# Fitting a nanobody to a mixed surface on an integrase

A surface that mixes hydrophobic and charged side chains poses two problems at once: a binder has to cover the greasy parts without burying a charge that has no partner. The site here, on an integrase from Burkholderiales (possibly a single domain of it), was such a surface. Its helices presented leucines and a tyrosine among acidic and basic residues, beside a loop carrying a tryptophan.

Target sequence: MNGVPEDFPRGDTAATIPGAQPKFIARKIDGRYVVGLTKEERHERWKYCEDLAQQLADRTLRKHAAGLISDFDAFYKETEQRVRGQGWDLSNEEVIWLMKRTQILAASPL

Starting nanobody: EVQLVESGGGLVQAGGSLRLSCVASGITISGILMAWYRQPPGNERDWVATIFGGSTNYADSVKGRFTVSRDNAKNTLYLQMNSLEPEDTATYYCWDLQWDIWGQGTLVTVSS

Folding the sequences together gives this model.
């Protein structure tokens, strides 16, 4: 077991095009077609997103301790907008997972 | 106290190179997501480059010309800027995610 949580994205969500059936995009890897992330890729993306979630949670806790968060819902919406900005290298599925994970970590005791 | 201090800006002719530095104090920058931004005169602050773990990402306008890097032993973030163009004229800022702080900026002027 590689430790990747079951809820972490697999990258196999179909692209939706108006007026067309959903399409899965496959890649050819070592002579086989693969839809979504390989096991190794998924583990690497999970490590990337988990590390980022820890940093975002630390940021949240630090701002909260400084009295800078009056409305957590608004704060997390603003954080998500930043994360969807340029330079973060995240898919939509990864942003959704990341924001959920960040909030769990920031709410966790100990 | 946590600080980021940019340096290395100046006047350079088009086609030239500069290396910007961002020295951090009060935090250890190893592994932290950090980025360079720039603010051209009279314009908003634009994203330039990000470094996080072993990954780097660049704005299309600087890809292939700029390189972001980090020296953990010196607690310093770098931006190597090559093949500079007049459109690169801006105040350059470094930023860190975890503390959500900015440096004071360093001015780069590229003359034609």
């Amino acid at each position: 077991m590689n430790g990747v949580p079951e809820d972490f994205p697999r990258g196999d969500t179909a692209a939706t095009i108006p007026g067309a059936q959903p399409k899965f995009i496959a890649r050819k890897i070592d002579g086989r077609y693969v839809v979504g992330l390989t096991k190794e890729e998924r583990h690497e993306r999970w490590k990337y997103c988990e590390d980022l979630a820890q940093q975002l949670a630390d940021r949240t806790l630090r701002k909260h301790a400084a009295g800078l968060i009056s409305d957590f819902d608004a704060f997390y919406k603003e954080t998500e907008q930043r994360v969807r900005g340029q330079g973060w290298d995240l898919s939509n599925e990864e942003v959704i997972w990341l924001m959920k994970r960040t909030q769990i970590l920031a709410a966790s005791p100990l | 106290e946590v600080q980021l201090v940019e340096s290395g800006g100046g006047l350079v002719q088009a086609g030239g190179s500069l290396r910007l530095s961002c020295v951090a104090s009060g935090i250890t920058i190893s592994g932290i997501l950090m980025a360079w931004y720039r603010q051209p005169p009279g314009n908003e602050r634009d994203w330039v480059a990000t470094i996080f773990g072993g990954s780097t990402n660049y704005a299309d306008s600087v890809k292939g010309r700029f390189t972001v890097s980090r020296d953990n032993a010196k607690n310093t973030l770098y931006l190597q800027m090559n093949s500079l163009e007049p459109e690169d004229t801006a105040t350059y800022y470094c930023w860190d995610l975890q503390w959500d702080i900015w440096g004071q900026g360093t001015l780069v002027t590229v003359s034609s």

Residues are numbered sequentially along each chain, without an antibody numbering scheme. All structures and binding effects described here were computed, and none was measured.

At the start, the nanobody's CDR1 met the target's Q55 and W88, and CDR2 lay against Y48, D51, L52 and G87. CDR3 reached from the target's W88 to its charged residues D58, R59, R62, K63 and R82. Each round made one change to the best design so far.

## Round 1: W99H

The nanobody's W99, in CDR3, packed against the target's R62. With histidine there, the prediction was tighter binding, and W99H was carried forward.

H99 still lay against R62, and the new contacts appeared elsewhere. The nanobody's L33 reached the target's L52, and its framework Y37 packed on and hydrogen-bonded to the target's Q86. The smaller ring may have let the whole nanobody settle more closely.

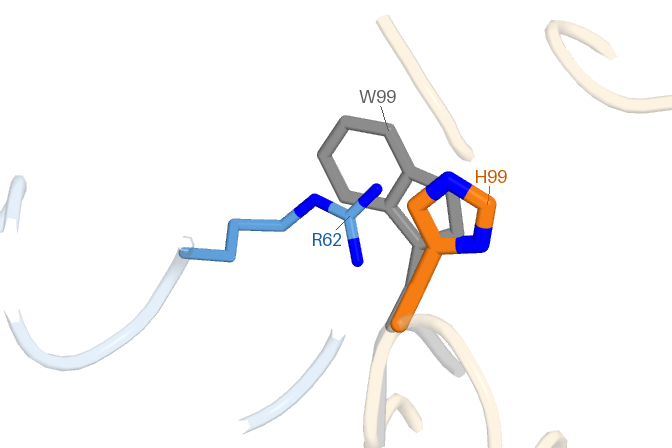
W99H beside the target's R62, with the old side chain gray, the new one orange and target residues blue. Throughout, dashed lines are the polar contacts of just the one model drawn; the text counts only contacts that most of the models share.

## Round 2: F52W

In CDR2, F52 rested on the target's Y48, D51 and L52. The tryptophan variant was predicted to bind far more weakly than the best design so far, and was dropped.

It had no reliable bound structure from which to read contacts. The larger indole may have been hard to fit against the target helix.

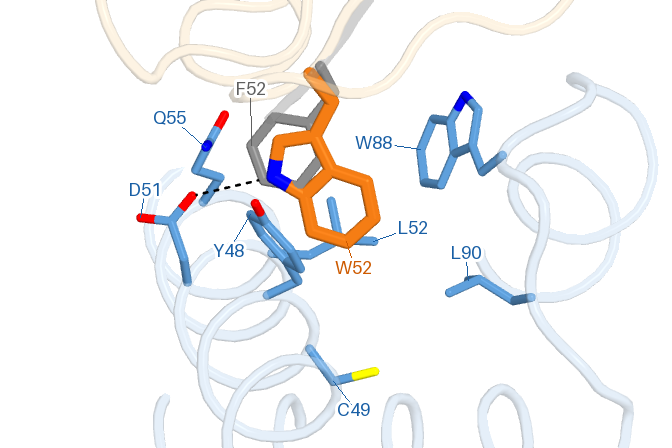
F52W with the target's Y48, D51, L52, Q55 and W88.

## Round 3: Q98R

Q98, in CDR3, packed on the target's Q55 and hydrogen-bonded to D58, while its backbone bonded to R62. Arginine was favorable for predicted binding, so Q98R joined W99H in the best design so far.

R98 lay along the target's Q55 and D58 and formed a salt bridge with D58. Trading a neutral hydrogen bond for a charged pair probably outweighed two losses: the backbone bond to R62 and the packing of the nanobody's D100 on the target's K63.

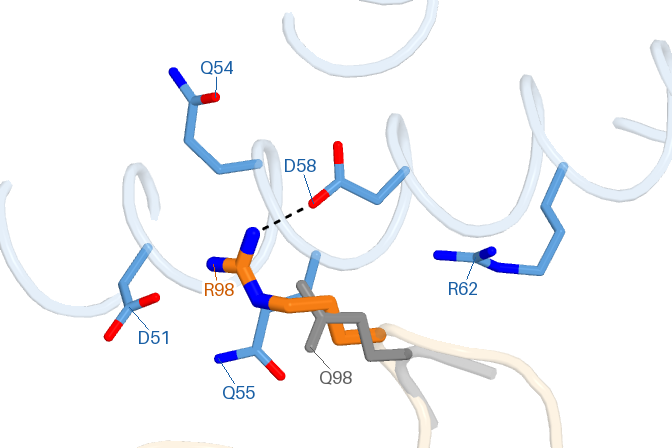
Q98R with the target's Q54, Q55, D58 and R62.

## Round 4: G53R

G53, in CDR2, only grazed the target's Y48. Arginine moved predicted binding neither up nor down to any clear degree, and the glycine stayed.

R53 packed on the target's Y48 and made a salt bridge with D51, but it also came close to the positive K47. Attraction and repulsion may have roughly cancelled.

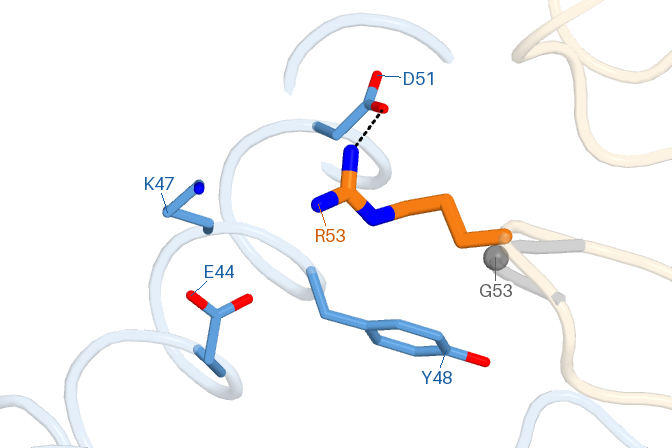
G53R with the target's K47, Y48 and D51.

## Round 5: L97R

The CDR3 residue L97 sat against the target's Q55, L56 and W88. The modelled interface with arginine was far worse than that of the best design so far, and the change was discarded.

The variant could not be placed on the target with confidence. A guanidinium group is costly to strip of water, and a leucine and a tryptophan would probably offer it too little in return.

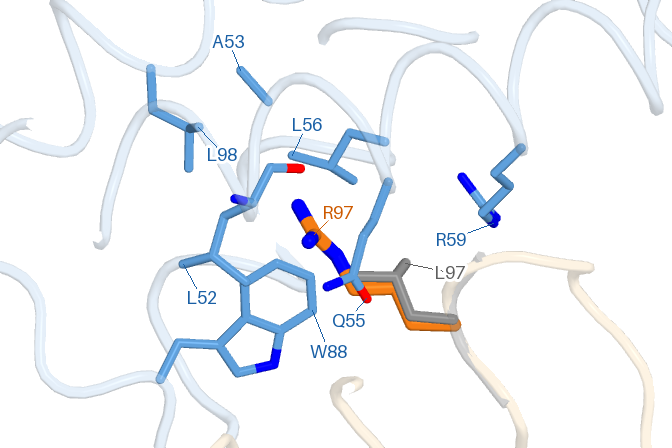
L97R laid onto the earlier design's pose, with the target's Q55, L56, R59 and W88.

## Round 6: D100E

D100, in CDR3, packed on the target's R59 and formed salt bridges with R59 and K63. Glutamate gave much weaker computed binding and was not kept.

E100 made the same contacts, and the nanobody's S55 even gained a hydrogen bond to the target's D89, so the contacts do not explain the loss. The extra methylene may have strained the loop.

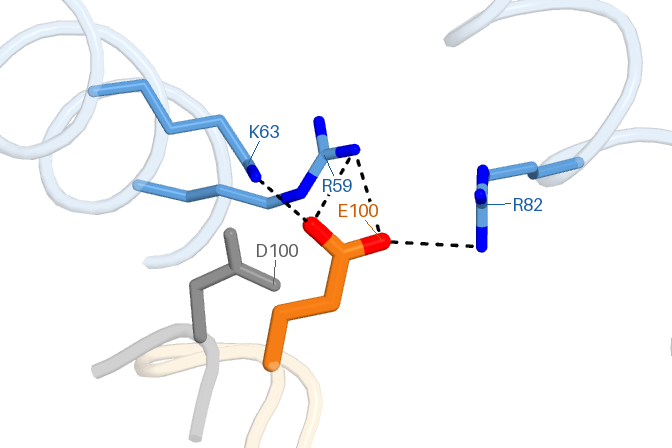
D100E with the target's R59, K63 and R82.

## Round 7: S30E

S30, in CDR1, had no consistent contact with the target. The glutamate variant and the best design so far were predicted to bind about equally, so serine remained.

E30 found no partner either. Its charge presumably stayed in water, where it would matter little.

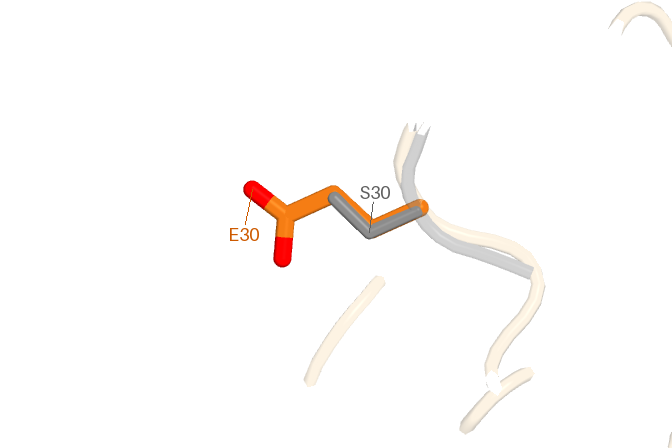
S30E, with no target residue close enough to be drawn.

## Round 8: F52W

Tryptophan was tried again at CDR2 position 52, now with R98 present. The phenylalanine it replaced still lay on the target's Y48, D51 and L52. The change was unfavorable for predicted binding, though less severely than in round 2, and was set aside.

This time a bound structure emerged, with W52 on the same three target residues. The extra ring area reached no new partner, and the result in both backgrounds suggested that phenylalanine was the better size.

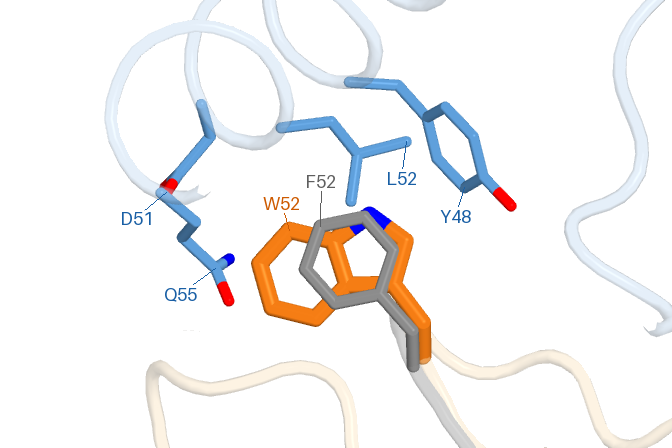
F52W with the target's Y48, D51, L52 and Q55.

## Round 9: T56I

T56, in CDR2, made no lasting contact with the target. With isoleucine, predicted binding stayed roughly level, and the change was not adopted.

I56 also stayed clear of the target, leaving its added hydrophobic surface nothing to cover. The neighboring S55 of the nanobody packed on and hydrogen-bonded to the target's D89, without evident benefit.

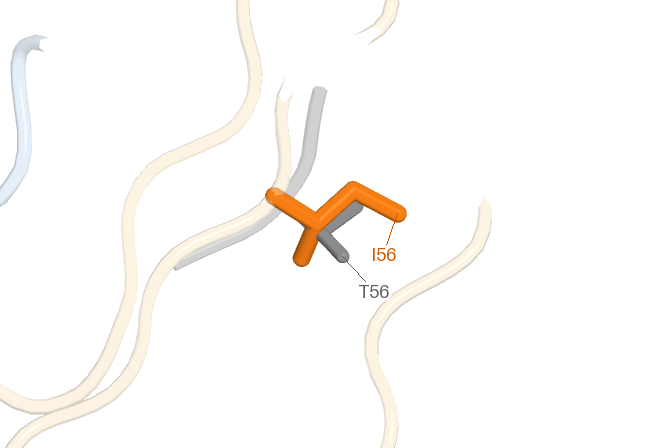
T56I, with no target residue near enough to be shown.

## Round 10: L33W

In CDR1, L33 packed on the target's L52 and W88, and its backbone hydrogen-bonded to Q55. Tryptophan gave a far poorer modelled interface, so leucine was retained.

No dependable binding mode was found. An indole probably needed more room than the target's L52 and W88 allowed, and making that room could have displaced the backbone bond as well.

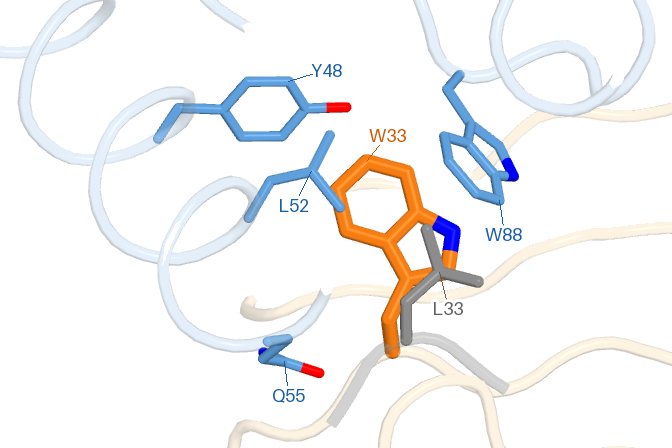
L33W with the target's Y48, L52, Q55 and W88.

## Round 11: N57K

N57, in CDR2, packed on the target's G87 and hydrogen-bonded to its backbone. Computed binding with lysine was essentially unaltered, and asparagine stayed.

K57 lost the hydrogen bond but packed on the target's G87 and D89 and made a salt bridge with D89. This looked like an even trade, perhaps because water weakens an ion pair at the edge of an interface.

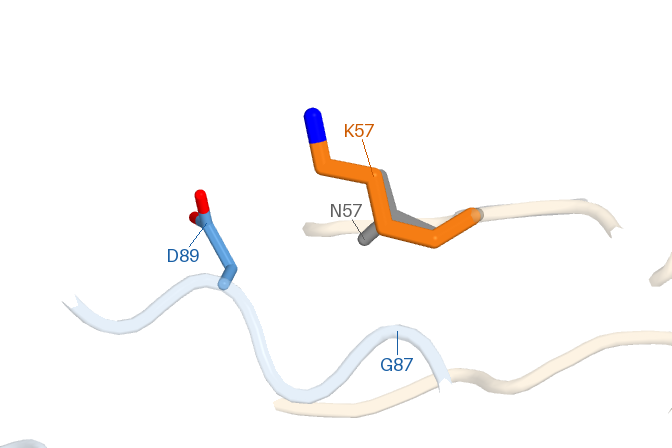
N57K with the target's G87 and D89.

## Round 12: G54E

G54, in CDR2, had no regular contact with the target. The glutamate variant was expected to bind about as well as the best design so far, and did not replace it.

E54 did not engage the target either. The loop apparently tolerated a side chain here but gained nothing from it.

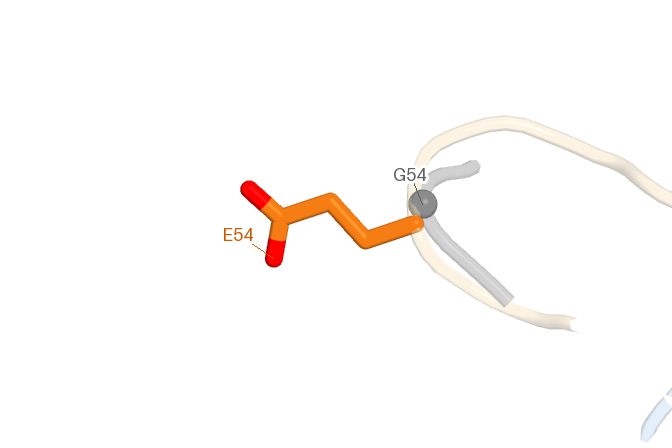
G54E, with no target residue within drawing range.

## Round 13: R98S

R98, in CDR3, packed on the target's Q55 and D58 and held the salt bridge to D58. Serine was unfavorable for predicted binding, and arginine was kept.

S98 made only a backbone hydrogen bond to the target's R62. The nanobody's D100 regained its packing on the target's K63 and a salt bridge to R82, but these apparently could not replace the arginine's reach and charge.

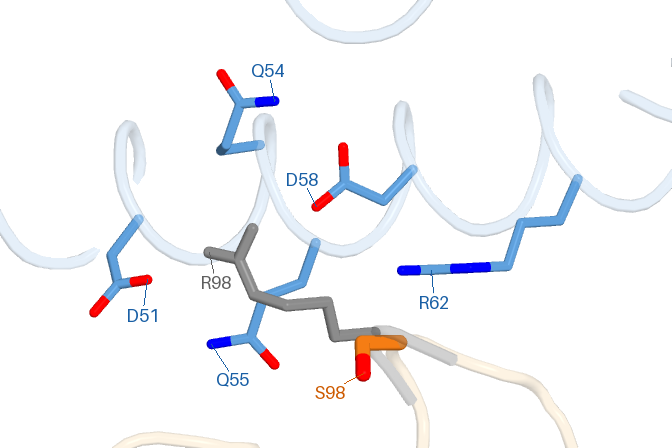
R98S with the target's Q54, Q55, D58 and R62.

## Round 14: D100P

Proline replaced D100, the CDR3 residue paired with the target's R59 and K63. Predicted binding fell steeply, and the change was rejected.

The variant yielded no trustworthy complex. Proline removes the carboxylate and restricts the backbone, and either could have mattered. Since glutamate had also fared badly, this position probably depended on geometry and not on charge alone.

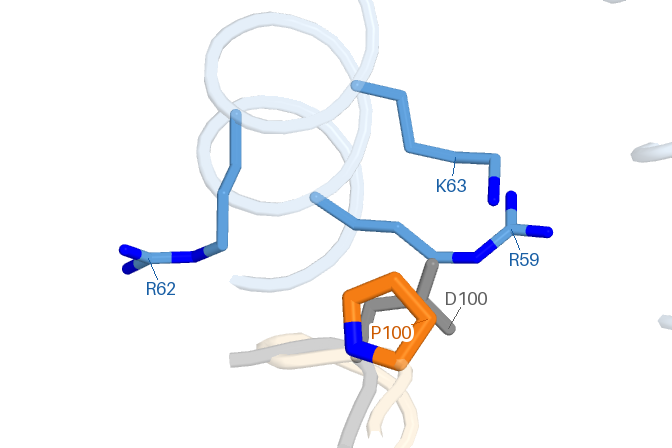
D100P laid onto the earlier design's pose, with the target's R59, R62 and K63.

## Round 15: T50S

T50, in CDR2, packed on the target's G87 and hydrogen-bonded to the backbone of Q86. With serine the modelled interface was far worse, so threonine stayed.

S50 only brushed the target's Q86 and W88, having lost both of the earlier contacts despite keeping a hydroxyl. Threonine's methyl group probably filled space against the target loop and helped aim that hydroxyl.

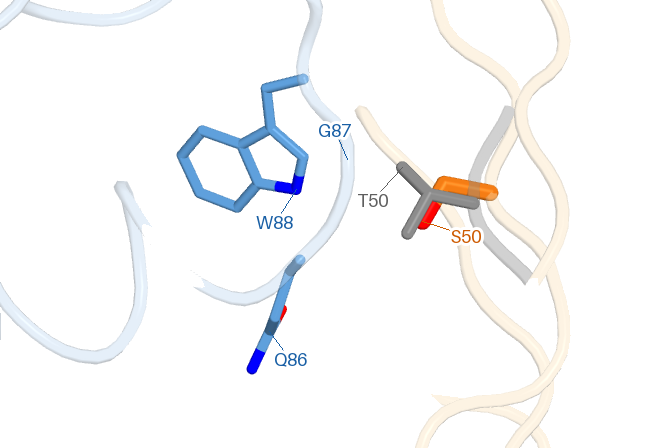
T50S with the target's Q86, G87 and W88.

## Round 16: R98Y

Tyrosine replaced R98, the CDR3 residue lying on the target's Q55 and paired with D58. The calculation gave much weaker binding, and the change was dropped.

Y98 packed on both target residues but offered D58 only a neutral hydrogen bond. The nanobody's D100 recovered its packing on the target's K63, while L97 lost touch with the target's Q55. Lost charge alone would not explain a larger drop than with serine, so the rigid ring may also have disturbed CDR3.

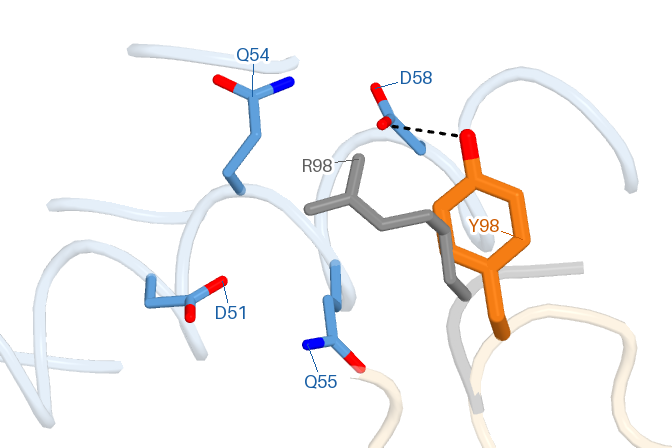
R98Y with the target's D51, Q54, Q55 and D58.

## Round 17: L33T

Threonine replaced L33, the CDR1 residue packed on the target's L52 and W88 and bonded through its backbone to Q55. The variant was predicted to bind far less well than the best design so far, and was discarded.

Its position on the target was uncertain. Shorter and more polar than leucine, threonine probably left the hydrophobic patch poorly covered.

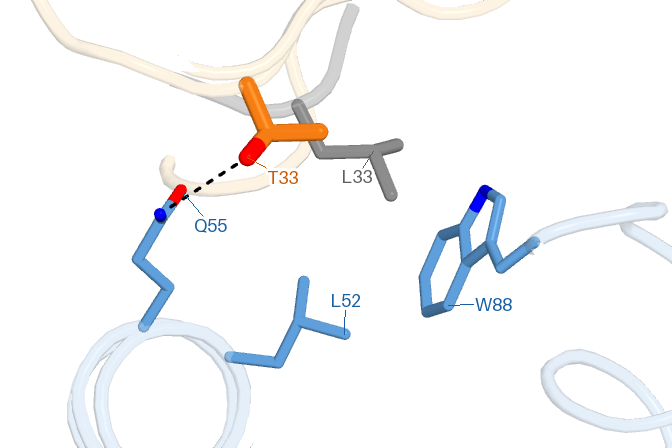
L33T with the target's L52, Q55 and W88.

## Round 18: L33Y

Tyrosine was tried at the same CDR1 position, where leucine touched the target's L52, Q55 and W88. It was strongly unfavorable for predicted binding and was not kept.

Again no convincing complex emerged. With two large aromatics and a small polar residue all faring badly, the site seemed to need something close to leucine in both size and character.

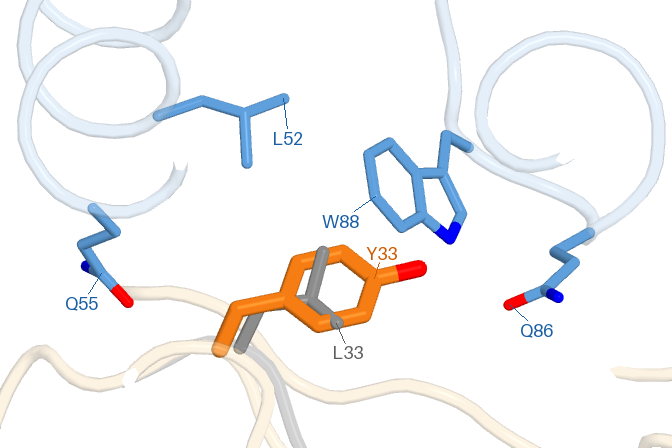
L33Y with the target's L52, Q55, Q86 and W88.

## Round 19: W95E

W95, at the base of CDR3, packed on the target's R82 and W88. Glutamate sent predicted binding sharply downward, and tryptophan was retained.

E95 formed a salt bridge with the target's R82 but no longer packed on W88. The nanobody's F52 and L97 picked up contacts with the target's Q55 and R59, respectively, while L33 lost its packing on the target's L52, Y37 on Q86, and T50 on G87. One ion pair probably could not replace a broad ring that helped seat the surrounding interface.

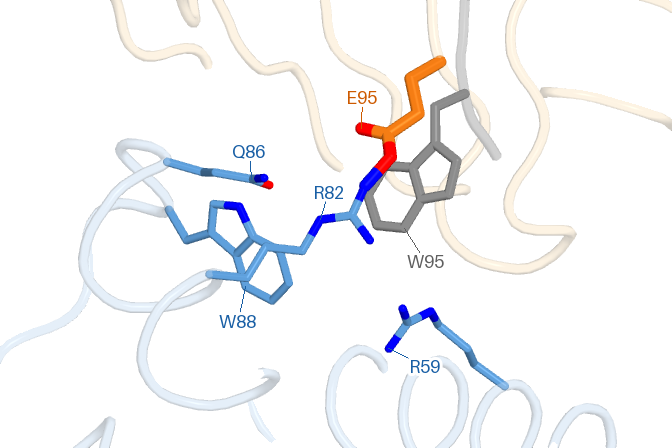
W95E with the target's R59, R82, Q86 and W88.

## What the predictions favor at this site

The best design overall was Q98R+W99H. Its interface was modelled with confidence, and it was predicted to bind far better than the starting nanobody.

Final nanobody: EVQLVESGGGLVQAGGSLRLSCVASGITISGILMAWYRQPPGNERDWVATIFGGSTNYADSVKGRFTVSRDNAKNTLYLQMNSLEPEDTATYYCWDLRHDIWGQGTLVTVSS

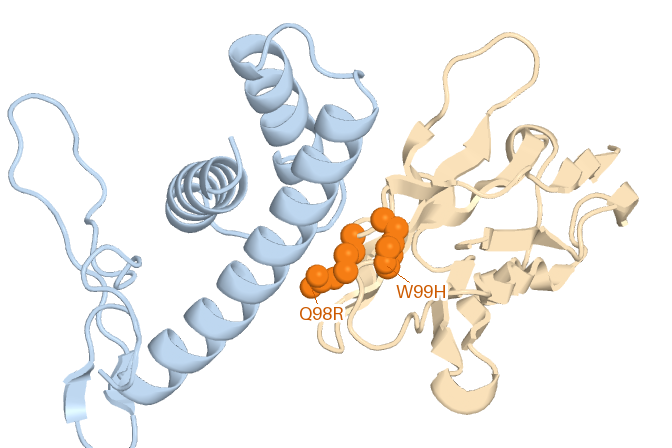
The final complex, with the target pale blue, the nanobody pale orange and the side chains changed by Q98R+W99H as orange spheres.

The predictions favor a closely fitted hydrophobic center. The nanobody's L33, W95 and L97 gathered around the target's W88, with F52 covering the target's Y48 and L52 nearby. Along the target's Q86 and G87, the nanobody's T50 supplied both packing and a hydrogen bond. Its Y37 and W47 also held that loop, although neither was varied.

In CDR3, the predictions favor arginine at 98 for the target's D58, histidine over tryptophan at 99 against R62, and aspartate specifically at 100 for R59 and K63. The changes tried at nanobody positions 30, 53, 54, 56 and 57 made little difference, even when they added a salt bridge.

The changes to avoid, on these predictions, are charge at nanobody positions 95 and 97, extra bulk at 33 and 52, smaller side chains at 33 and 50, neutral residues at 98, and a longer acid or a proline at 100.